# A minibinder against a CHAD domain, side chain by side chain

Our target is a CHAD domain-containing protein from Chloroflexota. The site is mostly helical, a stretch of aliphatic and aromatic side chains with charged residues around it.

Here is the target: MSSPDLPAPATVRGVAPALIYNRMAAVRAYENILQNASLDQLHALRIEFKKLRYAVEFFREVLGEESREVIQGLKKVQDHLGDLNDARVACQLISEFLAGWELKQELLPLSERRSPKPVVDYLAAKHAERHHLMQTFPKTWEAFNSLQFRKSLANAIAVI

And here is our starting minibinder of 74 residues: QEEFRLDRDDDGLIEFLKAVFKKFEKSGGKSSDPKKKKKRILKILDEVEELLDDDSDDDEILYDIIDEIKELLQ

Modelled complex:
């Protein structure tokens, strides 16, 4: 007569559906803000994708064969957001370097001062790279958010 | 660390996860007592978390995943 309680899993594999679907939900929660996402929000999304990817990788030996396609799809998004974050960080570090550069040049004799132009050119290239990655991310997201991906994930989990 | 190799390139992280998973699958031993199996699994998860450096982005992510597994087991 007692209420049925869900038994705790005897093995780690028993938590896989809940963990993976929790991580999938956390990633999909970003869909509503993507059109207006800030760089900080895309960095947070990168973290959530890595959590999802590693959750799938942790249980890979007990998932169905479509887990391979799931991991490939997650890695594409992870790589895109990783490249974007690298460009974001590079822009930040180079800008900070340039701010200090001008002050340091003012402490030198005129004949010893060096132009910041090579560093400014590099910063412009990194800004362009960051911009390109931001502009192309919606296509990467749409491939992830496809019916085919969701079906592959469900099929991989259903084998448990 | 001798039971878990944690190389922080992509392949190293995947091998680390595989090793952790294999250890958890075998940690039940011959006991059929679910409470004893859960306690051993939780102890191994605690040990894995001690290997993770909270200053690294990847270590923090792995820590959060391990911690969520612990919560789901309890």
């Amino acid at each position: 007569m007692s209420s049925p309680d869900l038994p705790a899993p005897a093995t780690v594999r028993g938590v896989a559906p809940a963990l993976i679907y929790n991580r999938m939900a956390a990633v999909r929660a970003y869909e509503n803000i993507l059109q207006n996402a800030s760089l900080d929000q895309l960095h947070a999304l990168r973290i959530e994708f890595k959590k999802l990817r590693y959750a799938v990788e942790f249980f890979r030996e007990v998932l169905g064969e479509e887990s391979r396609e799931v991991i490939q799809g997650l890695k594409k998004v992870q790589d895109h957001l990783g490249d974007l974050n690298d460009a974001r960080v590079a822009c930040q570090l180079i800008s900070e370097f340039l701010a200090g550069w001008e002050l340091k040049q003012e402490l030198l004799p005129l004949s010893e001062r060096r132009s910041p132009k090579p560093v400014v050119d590099y910063l412009a290239a990194k800004h362009a790279e960051r911009h390109h990655l931001m502009q192309t991310f919606p296509k990467t997201w749409e491939a992830f958010n496809s019916l085919q991906f969701r079906k592959s994930l469900a099929n991989a989990i259903a084998v448990i | 660390q001798e039971e878990f190799r944690l190389d922080r390139d992509d392949d190293g992280l995947i091998e680390f996860l595989k090793a952790v998973f294999k250890k958890f699958e075998k940690s039940g031993g011959k006991s059929s007592d679910p409470k004893k199996k859960k306690k051993r699994i939780l102890k191994i998860l605690d040990e894995v978390e001690e290997l993770l450096d909270d200053d690294s982005d990847d270590d923090e992510i792995l820590y959060d995943i391990i911690d969520e597994i612990k919560e789901l087991l309890q």

The binder's helix 1 lies against Y54 and F58 of the target, and helix 2 touches target V12. Helix 3 runs from target I47, K50 and K51 across to L19 and V15.

Every structure and effect you will meet is computed, and none has been confirmed by experiment. Each mutant is made from the running best and compared with it.

## Helices 1 and 3 and the N-terminal loop

We begin with I14V, F21H, F24L and D58N. Binder I14 rests on target E57, F21 on target F58, F59, E61 and V62, and F24 on target V12 and F58, while D58 forms a salt bridge with target K50.

The combination is expected to help, and it becomes the running best. V14 stays on target E57, H21 keeps F58 and F59, L24 keeps V12, and N58 hydrogen-bonds to K50. Elsewhere, binder D10 gains a hydrogen bond to target Y54, binder E25 pairs with target R13, and helix 3 trades some packing contacts. Smaller side chains may let helix 1 settle better, but we cannot credit any single replacement.

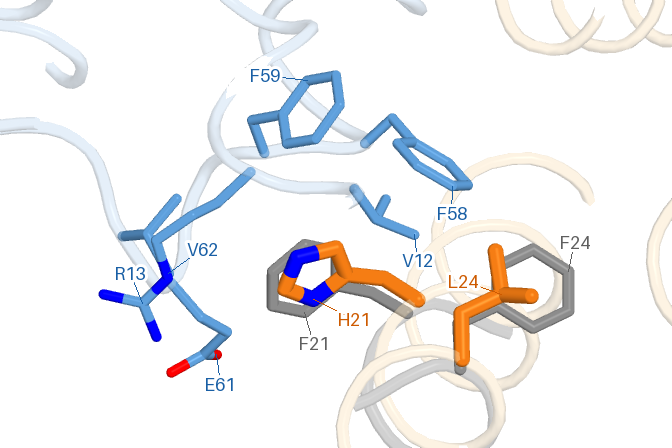
F21H and F24L beside target V12, R13, F58, F59, E61 and V62, with old side chains gray, new ones orange and target residues blue. Here and below, any dashes link polar atoms that lie close in one sampled model; the text follows the consensus of the predictions, so the two can differ.

Next is D7S, in the binder's N-terminal loop, where the aspartate sits near the like charge of target D79. It is predicted to be neutral, so we keep D7. The serine finds no lasting partner, and any repulsion it relieves is probably minor.

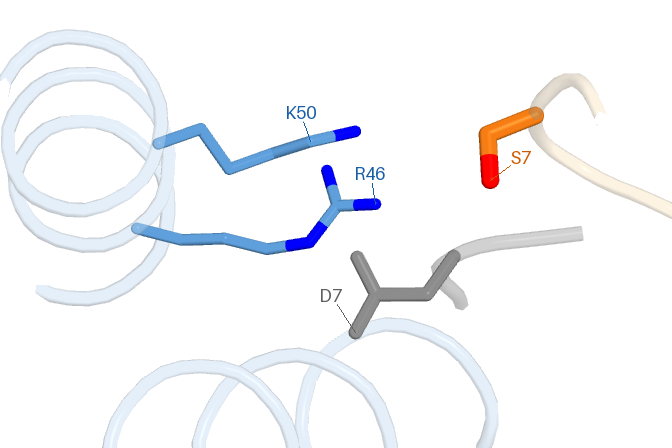
D7S near target R46 and K50, with the old binder laid onto the new pose.

Now take Q1H, L24R, I69K and Q74F together. Binder L24 touches target V12, and I69 nestles against target V15, L19 and F58. At the chain ends, Q1 has no stable contact and Q74 grazes target A8.

The predicted loss is large, and the mutant cannot be placed reliably on the target. The likeliest cause is pushing positive charges onto a hydrophobic surface, although these replacements are not tested separately.

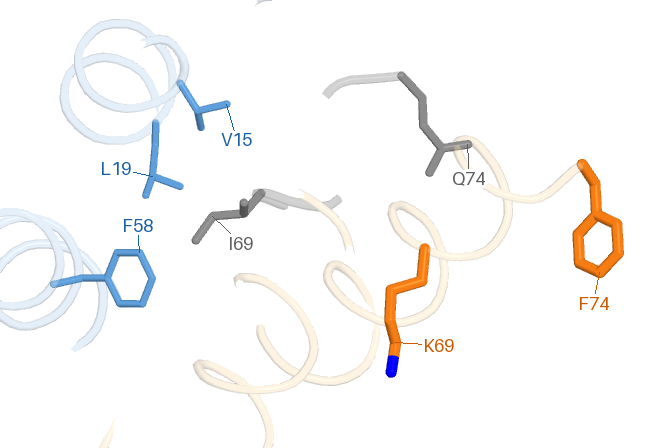
I69K and Q74F laid onto the earlier design's pose, with target V15, L19 and F58.

Back in the loop, L6S replaces a leucine that only brushes target R46, K50 and Q78. We expect essentially no change, and L6 stays. The serine makes no steady contact, which suggests those glancing touches contribute little.

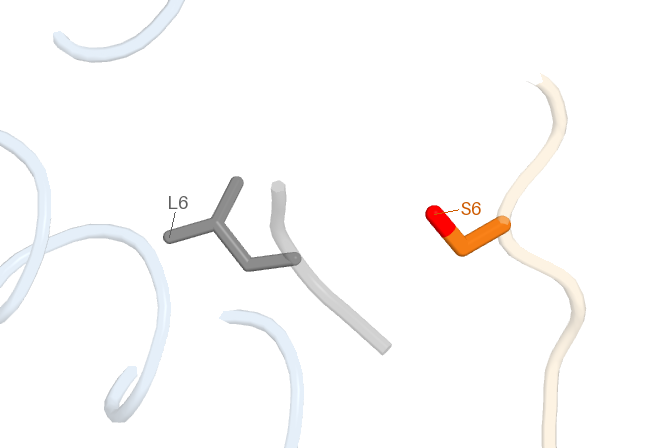
L6S, with the old binder laid onto the new pose and no target residue close enough to draw.

## The middle of helix 3 and the face of helix 1

I61M and E68L both fall on helix 3. Binder I61 sits among target I47, K50 and K51. E68 leans on target L19, hydrogen-bonds to N22 and forms a salt bridge with R23.

This pair is expected to hurt badly, and it leaves no trustworthy pose to inspect. Leucine cannot supply glutamate's polar bonds, and flexible methionine may fit less snugly than isoleucine. Either could be responsible.

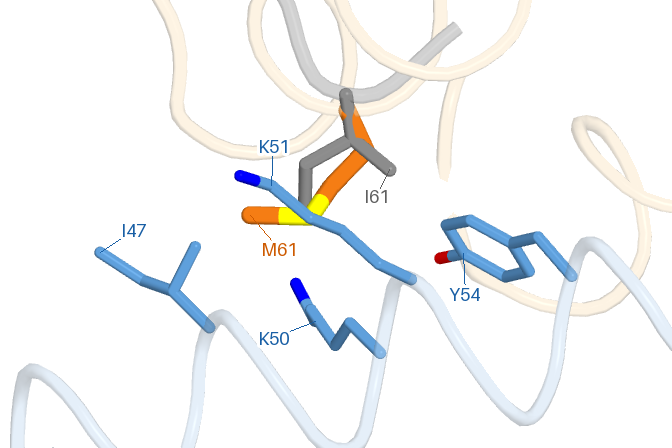
I61M among target I47, K50, K51 and Y54.

The next mutant carries L6I, D10L, L13Y and E68M. Binder L6 is at the fringe, D10 pairs with target R53 and hydrogen-bonds to Y54, and L13 rests on that same tyrosine. E68 meets target L19, N22 and R23.

It is predicted to be strongly deleterious, with no convincing placement. Removing the carboxylates plausibly leaves the target's arginines without partners, though the bulkier residue at 13 could also interfere.

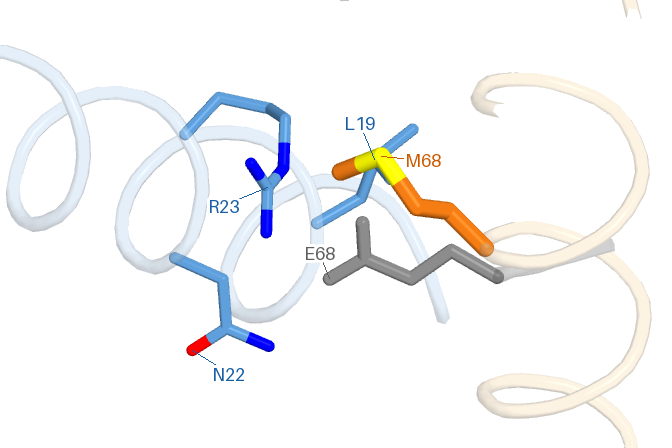
E68M laid onto the earlier design's pose, with target L19, N22 and R23.

What about H21V with E68D? Binder H21 lies on target F58 and F59, and E68 has the partners we just saw.

Here we get a large predicted loss. V21 reaches only F58, and D68 keeps L19 and the R23 salt bridge but misses N22. Binder E25 also lets go of target R13, and I61 of target I47. Both new side chains may simply be too short, and preserving the charge does not rescue this pair.

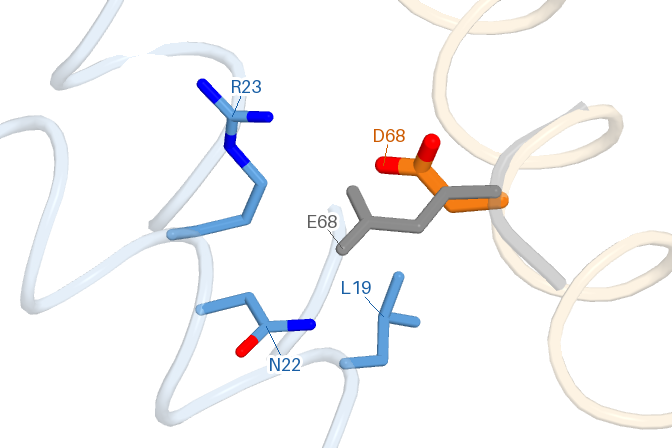
E68D beside target L19, N22 and R23.

Consider L6V, V14A, E25Y and L73T. Binder L6 skims the target, V14 rests on target E57, E25 pairs with target R13, and L73 covers target V15.

Together they are expected to hurt a great deal. The binder shifts, V6 and Y25 have no steady partners, A14 and T73 hardly reach the surface, and binder I69 comes off target V15. Weakening several supports at once may be what lets it slide.

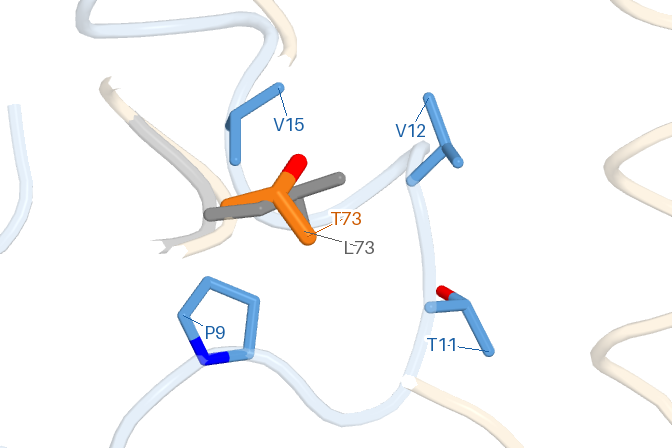
L73T with target P9, T11, V12 and V15.

## The rim and the aromatic patch

F4I changes a loop phenylalanine that just reaches target D86. The prediction is neutral, and F4 remains. Isoleucine makes no persistent contact, so the ring probably adds little here.

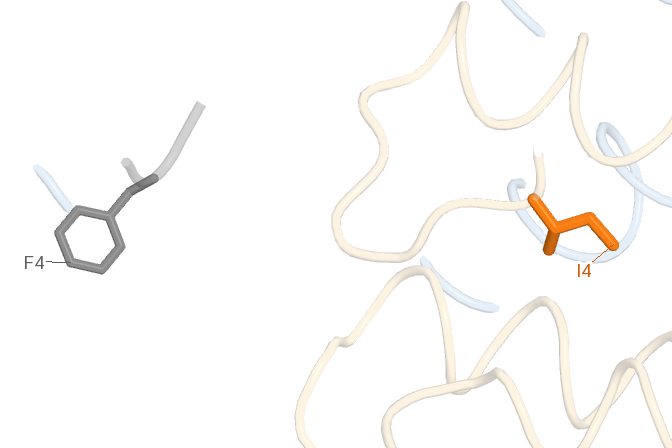
F4I, with the old binder laid onto the new pose and no target residue near enough to show.

Now we come to K18H and D57E. Binder K18, on helix 1, grazes target E61, while binder D57, on helix 3, has no regular partner.

This mutant is predicted to be beneficial, and both replacements join the running best. H18 lies against target R60 and hydrogen-bonds to it, as well as to the backbone of target E57. The binder's own E57 forms salt bridges with target R46 and K50 and rests on I47. An extra methylene seems to bring the carboxylate within reach of that basic patch, but either replacement could account for the gain.

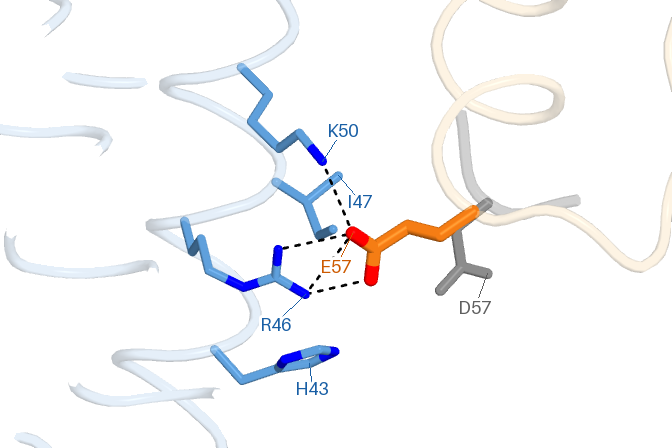
D57E with target H43, R46, I47 and K50.

L17F alone puts a ring where the binder's leucine meets target Y54 and F58. The result is a predicted loss. F17 touches the same aromatics, and binder F4 and L6 pick up target L93 and V89, but H18 loses its hydrogen bond to target R60. Perhaps the larger side chain nudges its neighbor out of position.

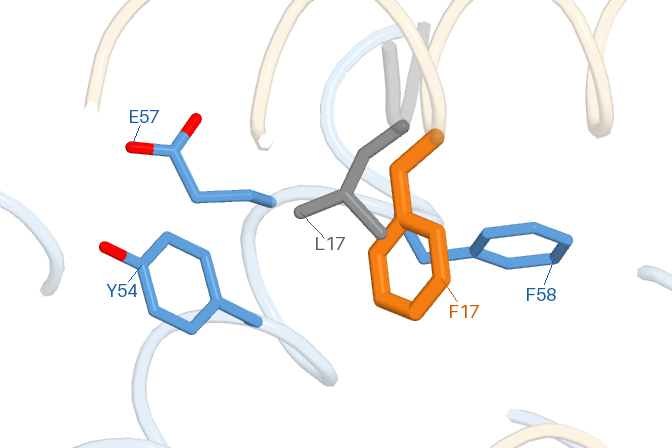
L17F beside target Y54, E57 and F58.

## Around target V12 and along helix 1

Our next mutant combines E25K, P34N, I41L and L73M. Binder E25 pairs with target R13, P34 has no steady contact, I41 touches target V12, and L73 touches target V15.

The set is predicted to be severely deleterious, and no dependable pose emerges. A lysine facing R13 is an obvious suspect, though the other replacements could disturb the packing or the binder's fold.

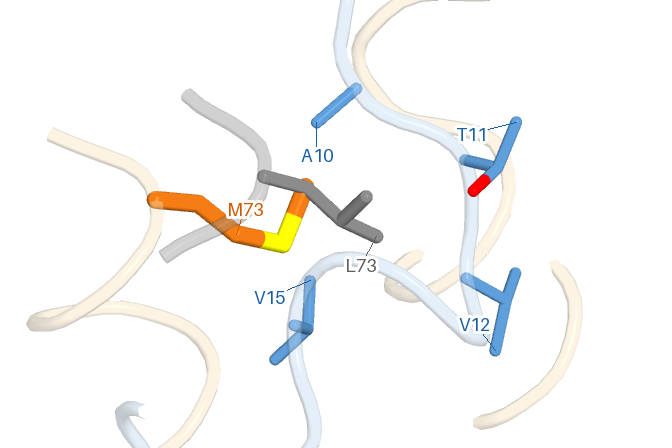
L73M laid onto the earlier design's pose, with target A10, T11, V12 and V15.

G28E adds a side chain to helix 1 where glycine makes no lasting contact. It is expected to help, and we carry it forward. E28 lies along target T11 and V12 and hydrogen-bonds to the backbone of V12. Since this replacement comes alone, it earns the credit, probably by extending the interface onto the edge of the target's loop.

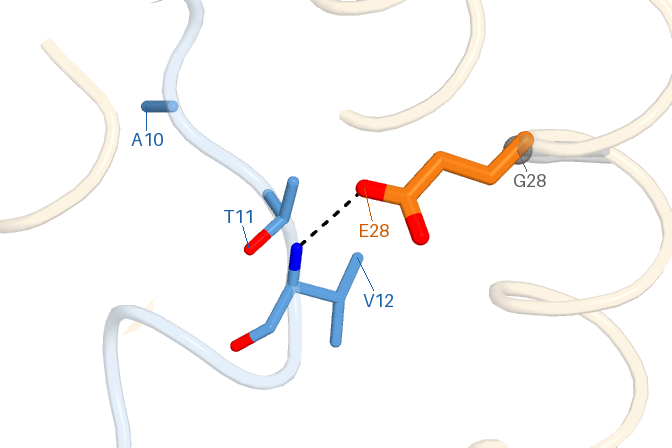
G28E beside target A10, T11 and V12.

On the same helix come L17H and K22G. Binder L17 sits on target Y54 and F58, and K22 brushes target E61.

The predicted loss is steep. H17 keeps F58 but not Y54, and binder H18 loses its hold on target E57 and R60, although I65 gains contact with target R23. A polar ring may suit this spot poorly, and glycine may loosen the helix. We cannot separate those effects.

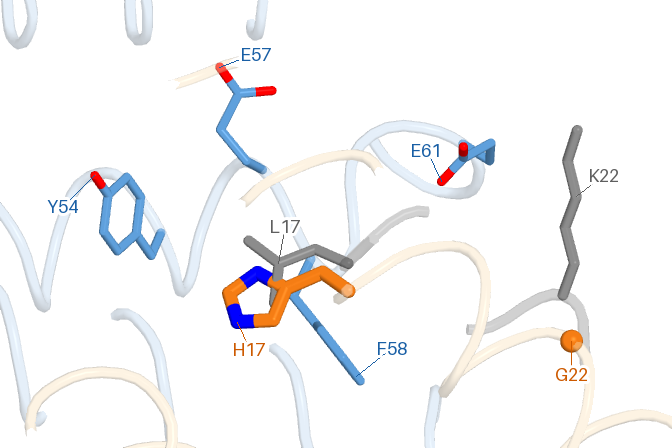
L17H and K22G with target Y54, E57, F58 and E61.

## Across the helical face and its edges

D64E and I69V are conservative replacements on helix 3. Binder D64 both rests on and pairs with target K51, and I69 contacts target V15, L19 and F58.

They are predicted to be neutral, and neither is kept. E64 preserves the salt bridge, and V69 holds V15 and F58. Some packing against target L19, K51 and F58 disappears, but retaining the acidic and hydrophobic character seems sufficient here.

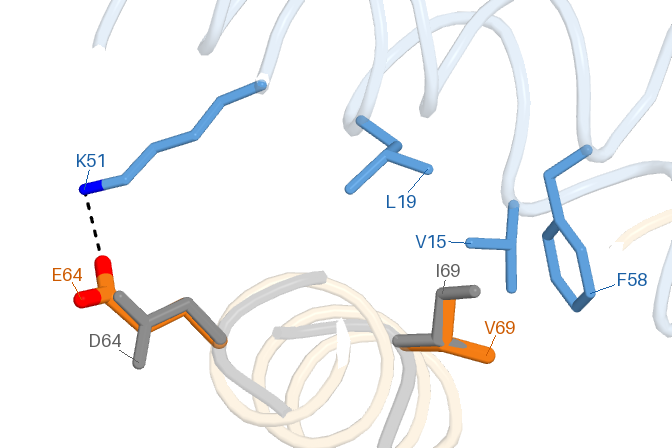
I69V and D64E with target V15, L19, K51 and F58.

With E28N, we revisit the glutamate that lies on target T11 and V12 and bonds to the backbone there. This replacement is expected to hurt. N28 only grazes T11, and binder H21 loses a contact it has by now with target V62. Like glycine, asparagine probably lacks the reach, though the missing charge may matter too.

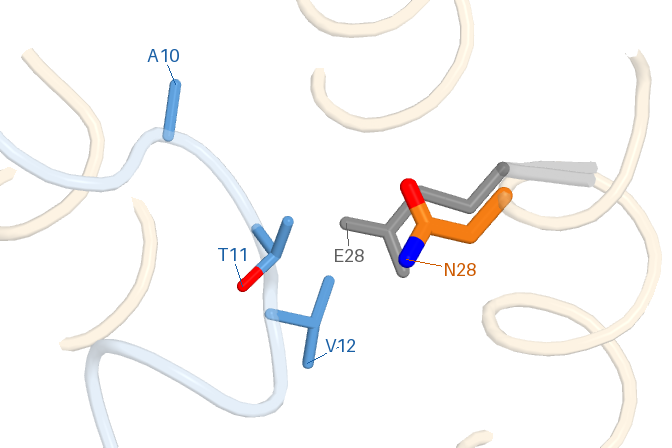
E28N beside target A10, T11 and V12.

Then we have D10Y, L17F, E57L and E68K. Binder D10 engages target R53, Y54 and Q78, and L17 lies on target Y54 and F58. Binder E57 meets target R46, I47 and K50, while E68 meets target L19, N22 and R23.

A heavy predicted loss follows, with no credible pose. Stripping away acids that face basic residues, and reversing the charge opposite R23, is a likely explanation. Remember too that L17F is predicted to be deleterious by itself.

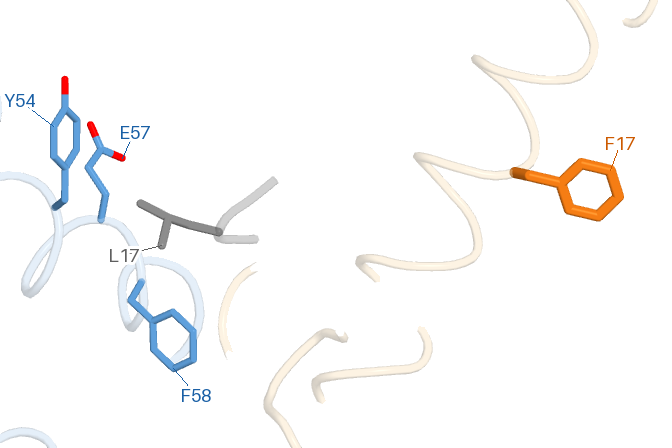
L17F laid onto the earlier design's pose, with target Y54, E57 and F58.

K22E and L24V change a lysine that skims target E61 and a leucine that now touches both target V12 and F58. We expect neither gain nor loss, so the running best stands. E22 has no steady partner and V24 keeps only V12. Binder L73 gains target V12, while H21 loses target V62. A smaller hydrophobic residue appears tolerable at 24, perhaps because nearby packing adjusts.

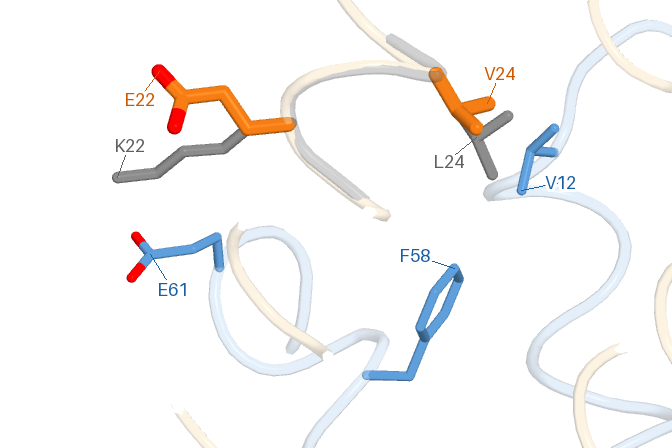
L24V and K22E with target V12, F58 and E61.

D7E lengthens the loop aspartate, which at this stage has no stable contact. It is predicted to be neutral and is not adopted. E7 does form a salt bridge with target R46, so the contacts alone do not explain the result.

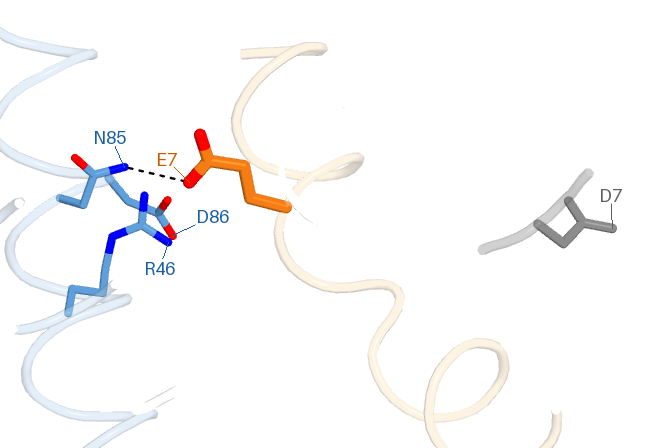
D7E near target R46, N85 and D86, with the old binder laid onto the new pose.

## The whole interface

The best design overall is the one we reach with G28E. It carries I14V, K18H, F21H, F24L, G28E, D57E and D58N, a large predicted gain over the start, and its interface is modelled with confidence.

Its sequence is: QEEFRLDRDDDGLVEFLHAVHKKLEKSEGKSSDPKKKKKRILKILDEVEELLDDDSENDEILYDIIDEIKELLQ

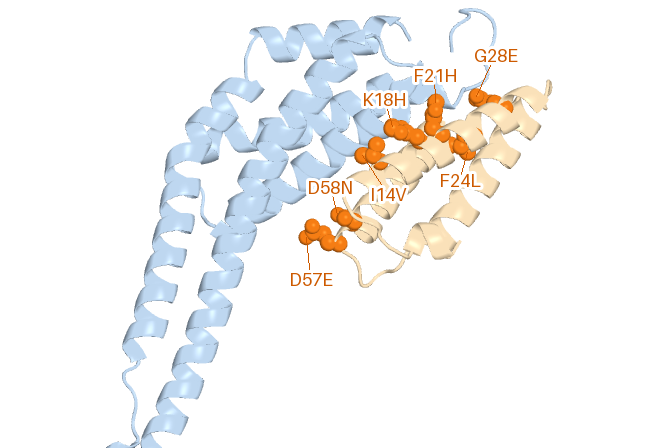
The final complex, with the target pale blue, the binder pale orange and side chains that differ from the start as orange spheres.

So what does this target want? The predictions favor a largely hydrophobic center. Binder L13, L17, V20, H21 and I65 cover target Y54 and F58, while L24, I41, I69, L72 and L73 cover target V12, V15 and L19. Leucine fares best of the residues tried at 17, whereas valine is tolerated at 24 and 69 in the pairs tested.

Around that center, they favor acids facing the target's bases: binder D10 to target R53, E25 to R13, E57 to R46 and K50, D64 to K51, and E68 to R23. They also favor side chains that reach the target's backbone, as E28 does and as H18 does within its pair. The single replacements at loop positions 4, 6 and 7 make little predicted difference, even when they add a salt bridge.

The predictions argue against a ring at 17 or a short side chain at 28. With less certainty, because the replacements come in groups, they also disfavor charges on the hydrophobic face and removal of the acids at 10, 25 and 68. Every mutant that alters E68 shows a large predicted loss, even with aspartate. None alters it alone, but keeping that glutamate is the cautious choice.